# Nanobody replacements against a RelE/ParE family toxin

A tryptophan on a β-strand marks this site on a type II toxin-antitoxin system RelE/ParE family toxin from Cyclobacteriaceae. The helices beside it combine hydrophobic side chains with basic and acidic ones.

Target sequence: MGKPEIIWDVKARNSLKKQIDHIKKDSLQAAEKIRDDIFDILDDLPANPLKFPSDKFKTDNDGNSRAFEKHGLRIAYLVSESYIKILRVRHVKQEPQQY

Starting nanobody: QVQLVESGGGLVQAGGSLRLSCAASESIFSFNSMGWFRQAPGPEREFVATIIPIFDWTYYRNSVKGRFTISRDNAKNTVYLQMNNMKPEDTAVYYCAAGNSYNGRLPERFAYWGQGTQVTVSS

Backbone model:
């Protein structure tokens, strides 16, 4: 009960699924590896929620909005006492937007 | 105590099919991942197939891809493993497992396990 639960913004979940499914068209093995590597990071994140840097694209960030990059994807998340919420997933080649 | 119950194991000839079922309590069925592992004679349970419902993603061991299919029936709180074109090397005790981990390939990421059901494939 001490570890925060990971929950997903619907748009972030859909974006990750879309990007992994796109990679799957070219290589099932690559899609599975990228998925597994990202999920390993997420499975370990509750033990150290502030491991990754503050998200520079978050306006008025109090230090609890963080992000990491893996396999060309940027994953932004919010740390709260009882949960970690995945806010955005985008490909790093897409134009970044403030949020 | 036991919140996952496997059924559907048995004896089948090579090339045949079996469908395994794993009935779960409602609280277990809501977990982030459910899957099937198997243990032949030897020390380790090997990954077979896992489903991650919120993404509708499935993982398969390479040796079973195209032959085995994992699926869910939300109305019955049940996960299935349809095993087609079975081979003698598929002989094992099959275990249903559930956990809140998104990495569905590693048995140490799963907190809840059924009792196992024997599957034997004769040549």
């Amino acid at each position: 009960m001490g570890k925060p639960e990971i929950i997903w913004d619907v748009k972030a979940r859909n974006s990750l699924k879309k990007q992994i499914d796109h990679i799957k068209k070219d290589s099932l093995q690559a899609a599975e590896k990228i998925r597994d590597d990202i999920f390993d990071i997420l499975d370990d994140l509750p033990a150290n929620p502030l491991k990754f840097p503050s998200d520079k694209f978050k306006t008025d960030n109090d230090g609890n909005s963080r992000a990491f990059e893996k396999h060309g994807l940027r994953i932004a998340y919010l740390v709260s006492e009882s949960y970690i919420k995945i806010l955005r997933v985008r490909h790093v080649k897409q134009e970044p937007q403030q949020y | 105590q036991v919140q996952l119950v496997e059924s559907g194991g048995g004896l089948v000839q090579a090339g045949g099919s079996l469908r395994l079922s794993c009935a779960a309590s409602e609280s277990i069925f809501s977990f982030n991942s459910m899957g099937w592992f198997r243990q032949a004679p030897g020390p380790e349970r090997e990954f077979v197939a896992t489903i991650i419902p919120i993404f509708d993603w499935t993982y398969y061991r390479n040796s079973v891809k195209g032959r085995f299919t994992i699926s869910r029936d939300n109305a019955k709180n049940t996960v299935y493993l349809q095993m087609n074109n079975m081979k003698p090397e598929d002989t094992a005790v099959y275990y249903c497992a559930a956990g809140n981990s998104y990495n569905g390939r590693l048995p140490e990421r799963f907190a809840y396990w059924g009792q196992g059901t024997q599957v034997t494939v004769s040549s």

All structures and binding outcomes described here were computed, and none was measured. Residues are numbered sequentially along each chain, without an antibody numbering scheme. Replacements were always in the nanobody, and each mutant was built on and compared with the baseline, the best design up to that point.

## Contacts with target W8, R35 and D43

Y59K+Y102K scored far below the starting design. In CDR2, Y59 had packed against and hydrogen-bonded to target R35. In CDR3, Y102 had rested on target F39 and hydrogen-bonded to W8 and, through its backbone, to D43. The mutant had no reliable pose. Lysine plausibly suited neither an arginine neighbor nor an aromatic surface, but the two effects could not be separated.

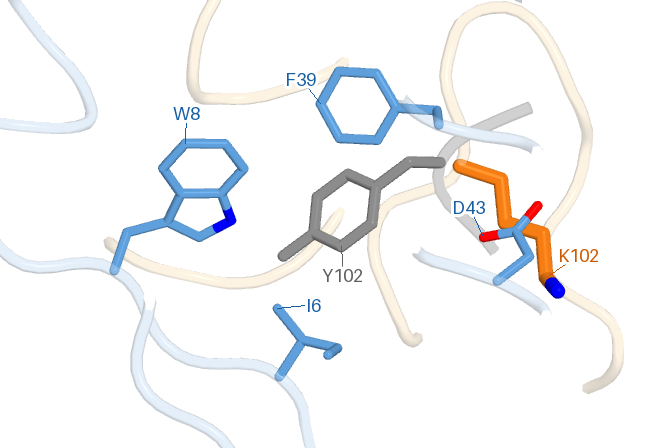
Y102K near target I6, W8, F39 and D43, with the old side chain in gray, the new one in orange and target residues in blue. Throughout, dashed lines are the polar contacts of just the one model drawn; the discussion ignores those that don't recur across predictions.

S101T+Y102T underperformed in silico. S101, in CDR3, had formed a hydrogen bond to target D43, and no dependable pose showed whether threonine preserved it. At position 102, threonine retained a hydroxyl but was probably too short to span the target surface that tyrosine had covered.

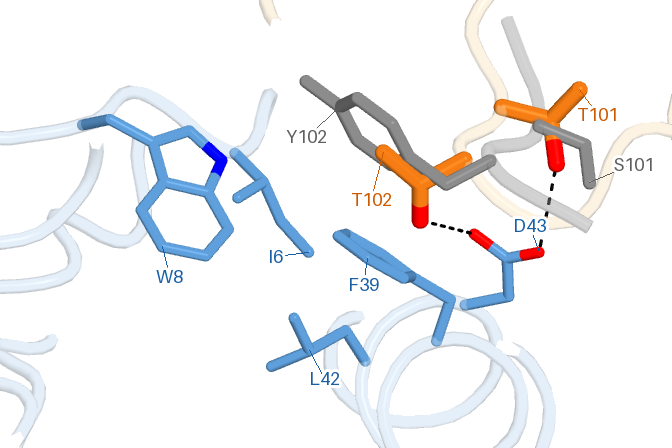
S101T+Y102T beside target W8, F39, L42 and D43.

## The target's R13–D21 helix and the edge at D43

I54H+W57F, both in CDR2, was expected to be a much stronger binder and became the baseline. I54 had packed on target W8, whereas histidine lay against R13. F57 kept the tryptophan's packing on target K17, I20, R35 and F39, but gave up contact with L16 and a hydrogen bond to D21. The smaller ring may have seated more easily between the helices, although neither replacement was tested alone.

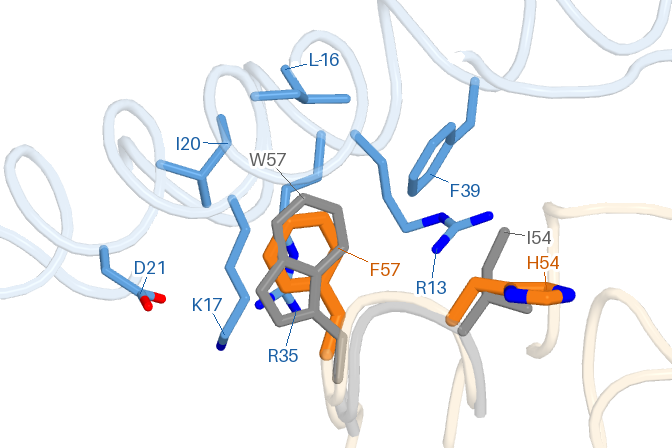
I54H+W57F among target R13, L16, K17, I20, D21, R35 and F39.

F55N was predicted to be severely damaging. This CDR2 phenylalanine had packed against target W8, R13, L16 and F39, while its backbone hydrogen-bonded to K17. With asparagine, the complex could not be placed with confidence. A small polar amide was presumably a poor substitute for a ring in this largely hydrophobic pocket.

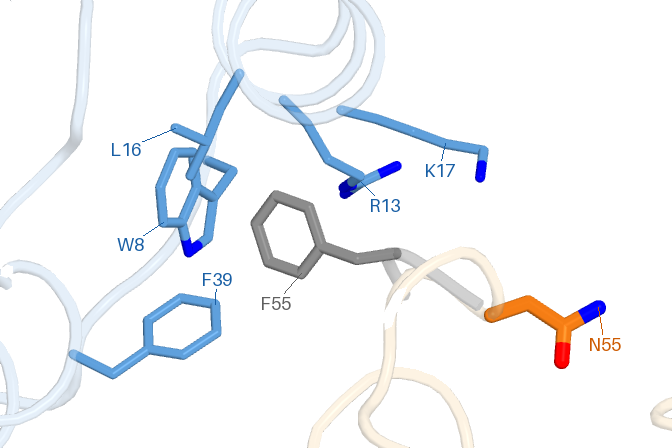
F55N, laid onto the earlier design's pose, with target W8, R13, L16, K17 and F39.

S101R scored far below the baseline. The serine's hydrogen bond to target D43 gave way to glancing contact with K3 and D43. In CDR2, Y59 gained packing on target D36 but lost its hydrogen bond to R35, and F55 lost its backbone bond to K17. In this model the arginine found no salt bridge, and the distant losses suggested that the whole nanobody had shifted.

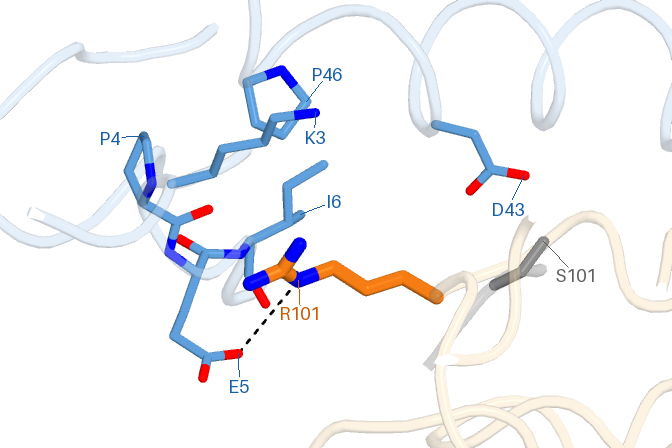
S101R near target K3, E5, I6 and D43.

## In and around CDR2

N32K+T58P outperformed the baseline in silico, and both replacements were carried forward. In CDR1, N32 had made no stable contact, and lysine only grazed target I6. In CDR2, proline preserved the backbone hydrogen bond from position 58 to target R35. Elsewhere, H54 gained packing on target W8 and framework K65 formed a salt bridge with target E32, although framework R72 came close to the like-charged target R13. Proline may have stiffened the loop in a useful shape, but the gain could not be assigned to either replacement.

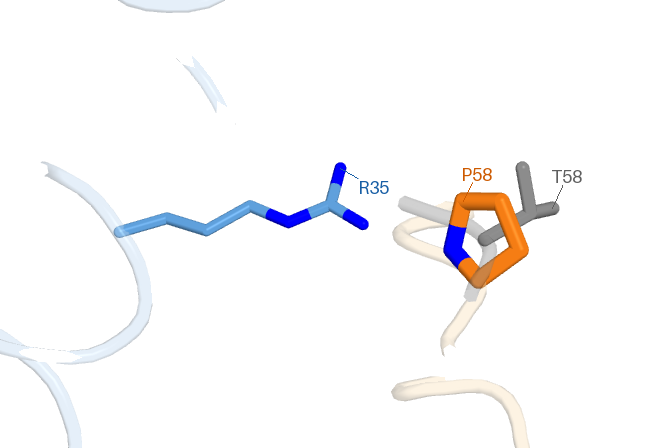
T58P next to target R35.

I52F was expected to be a much weaker binder. Both side chains packed on target F39 from this CDR2 position, so the differences lay nearby. H54 lost its packing on target W8 and traded a backbone hydrogen bond to R13 for a side-chain one, and F55 lost its backbone bond to K17. The larger ring probably pushed the loop out of position.

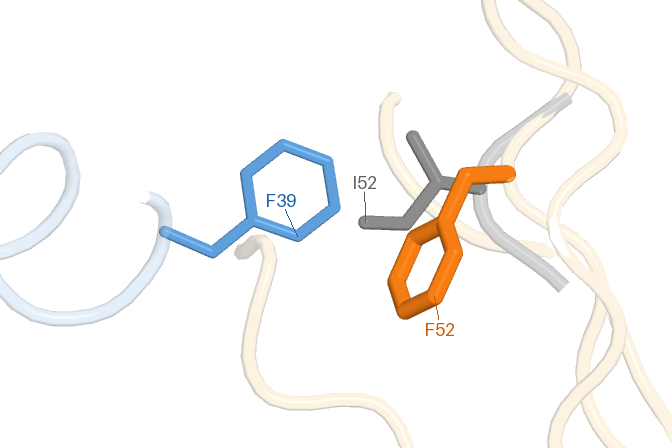
I52F against target F39.

K32I+H54E was predicted to be damaging. Isoleucine lost the lysine's marginal contact with target I6. Glutamate formed a salt bridge with target R13 and still packed against it, but lacked the histidine's W8 packing and backbone bond to R13. Nanobody R72 also no longer lay near R13. The improved charge pairing apparently did not offset the losses, though the share due to K32I was unresolved.

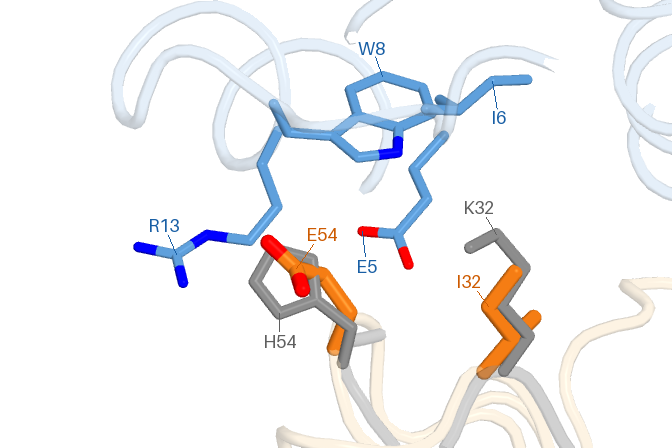
K32I+H54E with target E5, I6, W8 and R13.

D56E was predicted to be tolerated, scoring about level with the baseline, and was not retained. The CDR2 aspartate had only brushed target K17, and glutamate made no persistent contact. Lengthening the acid produced no salt bridge, consistent with a peripheral position.

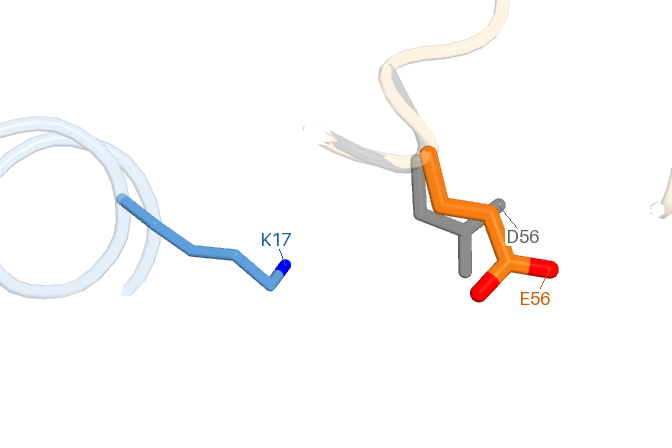
D56E near target K17.

## The target surface around F39 and D43

H54L+Y102L underperformed in silico. L54 still packed on target W8 and R13 but lost the backbone bond to R13. Y102, in this baseline, packed on target F39, L42 and D43. Leucine kept F39, L42 and the backbone bond to D43, but lost the D43 packing and the hydrogen bond to W8. Nanobody N103 gained a hydrogen bond to target D40, and R72 moved away from target R13. Hydrophobic contact alone seemed insufficient at one or both positions.

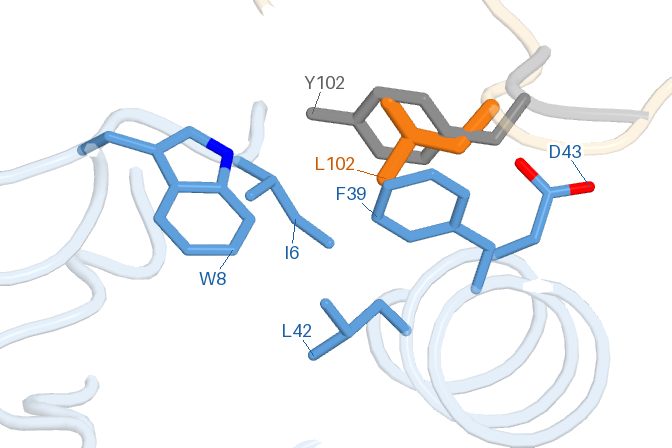
Y102L with target W8, F39, L42 and D43.

Y102H was expected to be a weaker binder. Histidine retained packing on target F39 and D43 and the backbone bond to D43, and added a side-chain hydrogen bond to that aspartate. However, it no longer reached target W8 or L42. Within CDR3, N103 lost its backbone bond to D43 and R109 its salt bridge with the same residue, so the shorter ring may have rearranged the loop.

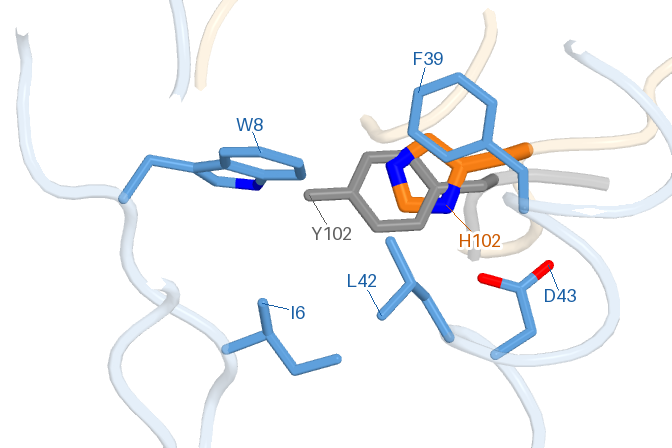
Y102H with target W8, F39, L42 and D43.

F55L+Y102K scored far below the baseline. The pair removed both rings that bridged target W8 and F39, and no trustworthy pose emerged. Leucine may have underfilled the pocket at position 55, but Y102K had also been part of an earlier poorly scoring pair, so the effect of F55L itself remained unknown.

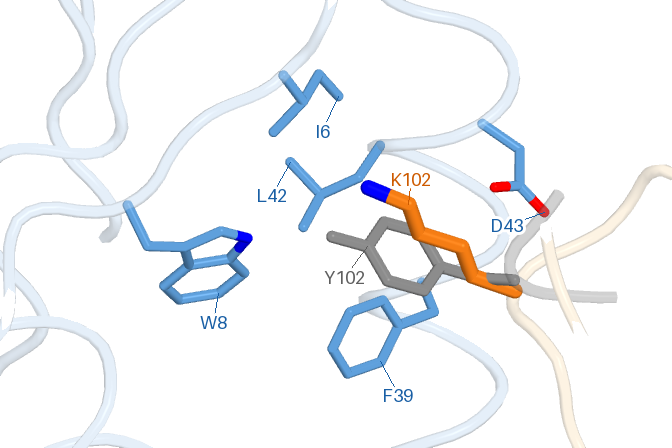
Y102K near target I6, W8, F39 and D43.

Y102A was predicted to be highly damaging. Alanine could supply neither the tyrosine's broad packing on target F39, L42 and D43 nor its hydrogen bond to W8, and the pose became uncertain. As a single replacement, it showed how heavily the modelled interface relied on this side chain.

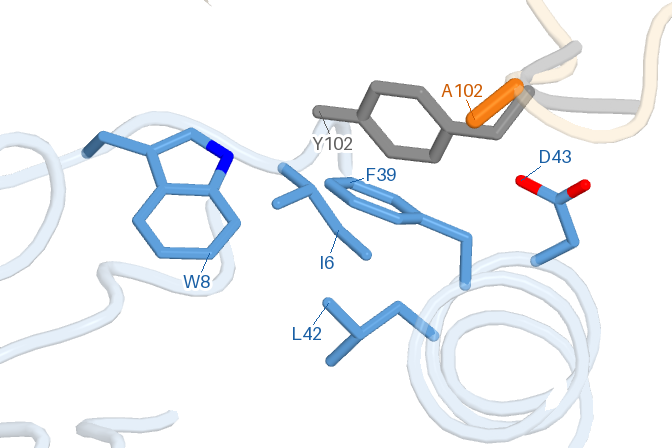
Y102A facing target W8, F39, L42 and D43.

Y102F also underperformed in silico, though by less than Y102A. Phenylalanine preserved all the packing and the backbone bond to target D43, losing only the hydrogen bond to W8. The comparison suggested that the ring held the pose and that the hydroxyl made a contribution of its own.

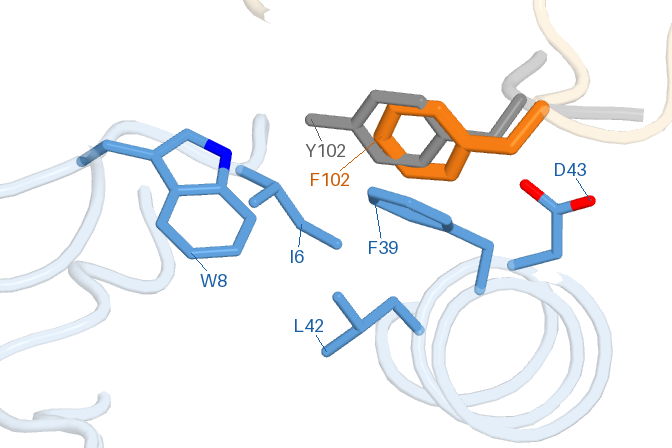
Y102F against target W8, F39, L42 and D43.

F57M+Y102Q was expected to be a far weaker binder. F57 had packed on target K17, I20, R35 and F39, and Y102 had also rested on F39. With flexible chains replacing both rings, the prediction gave no credible arrangement. The loss of flat packing surfaces was a likely cause, with the contribution of each undetermined.

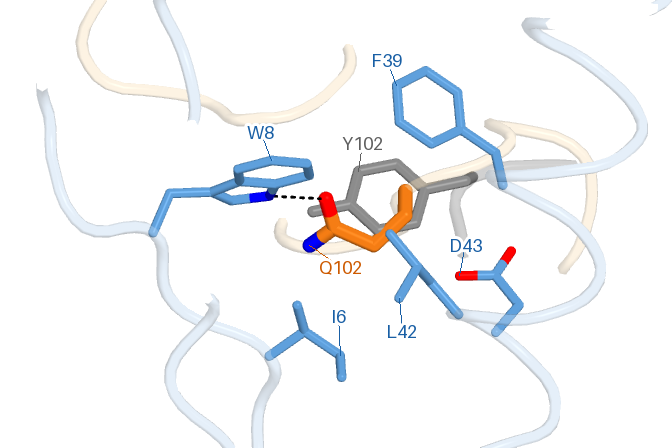
Y102Q near target W8, F39, L42 and D43.

I52V+F57Y scored below the baseline. Valine made only faint contact with target F39, where isoleucine had packed. Y57 kept target I20, R35 and F39 but lost K17, and its hydroxyl found no partner on the target. The backbone bonds from F55 to target K17 and from P58 to target R35 disappeared, as did the salt bridge from K65 to target E32. Either replacement could have loosened CDR2.

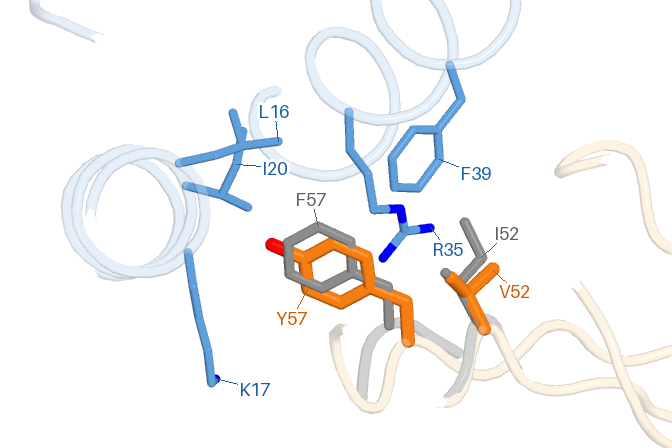
I52V+F57Y with target L16, K17, I20, R35 and F39.

Y102H+N103D was predicted to be severely damaging. H102 made the same contacts as in the single mutant, and R109 again lost its salt bridge with target D43. N103 had hydrogen-bonded to D43 through its backbone, whereas aspartate scarcely met it. The drop exceeded that for Y102H alone, which implicated the new negative charge, probably through repulsion from target D40 and D43.

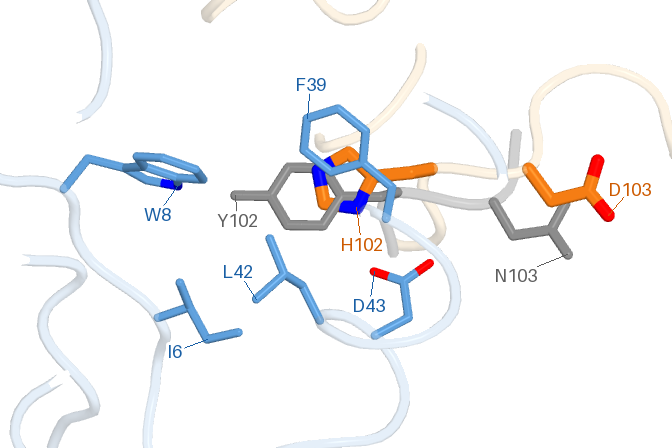
Y102H+N103D beside target W8, F39, L42 and D43.

S101R, made this time on the baseline carrying N32K+T58P, outperformed it in silico and was kept. In place of the serine's hydrogen bond, arginine packed along target D43 and formed a salt bridge with D44. N103 gained a hydrogen bond to target D40, while R109 lost its salt bridge with D43. The same replacement had scored far below its baseline before N32K+T58P was introduced. That pair may have settled the nanobody so that arginine could reach D44, although the contacts did not establish how.

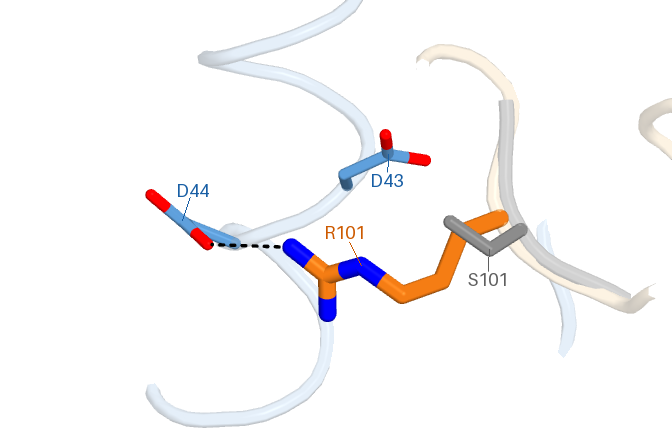
S101R beside target D43 and D44.

## The whole interface

The best design carried N32K+I54H+W57F+T58P+S101R. It scored far above the starting nanobody, and its interface was predicted with confidence.

Final nanobody: QVQLVESGGGLVQAGGSLRLSCAASESIFSFKSMGWFRQAPGPEREFVATIIPHFDFPYYRNSVKGRFTISRDNAKNTVYLQMNNMKPEDTAVYYCAAGNRYNGRLPERFAYWGQGTQVTVSS

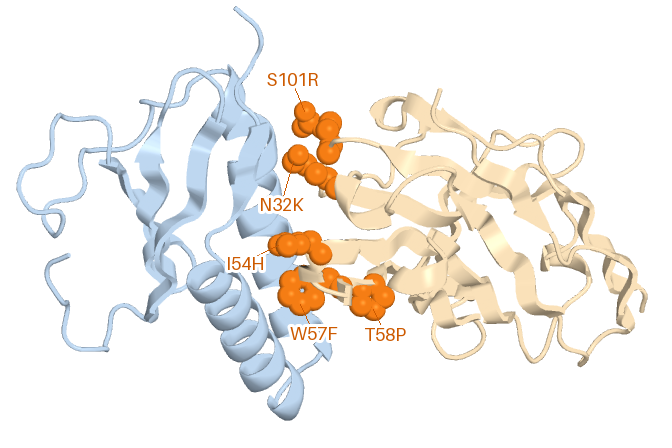
The final complex, with the target in pale blue, the nanobody in pale orange and the side chains that differ from the start as orange spheres.

The predictions favored an aromatic core around target W8 and F39. Nanobody F55 filled the pocket that these residues formed with R13 and L16, and F57 covered target K17, I20, R35 and F39. Position 102 did best with tyrosine, whose ring packed on target F39, L42 and D43 while its hydroxyl bonded to W8. Isoleucine at 52 appeared to be the appropriate size to meet F39.

Around this core, the best-scoring design placed H54 against target W8 and R13, and P58 and Y59 against R35, although these positions were changed only in pairs. The target's acidic residues were best met by basic or neutral polar side chains: K65 with E32, R105 with D36, N103 with D40 and D43, and R101 with D44. Arginine at 101 was favored only with N32K+T58P present.

The predictions argued against a small polar residue at 55, a bulky ring at 52, an acid at 103 and every tested departure from tyrosine at 102. They generally favored designs that preserved the CDR2 backbone bonds to target R13, K17 and R35, and a new salt bridge or hydrogen bond did not compensate when packing on the core was lost.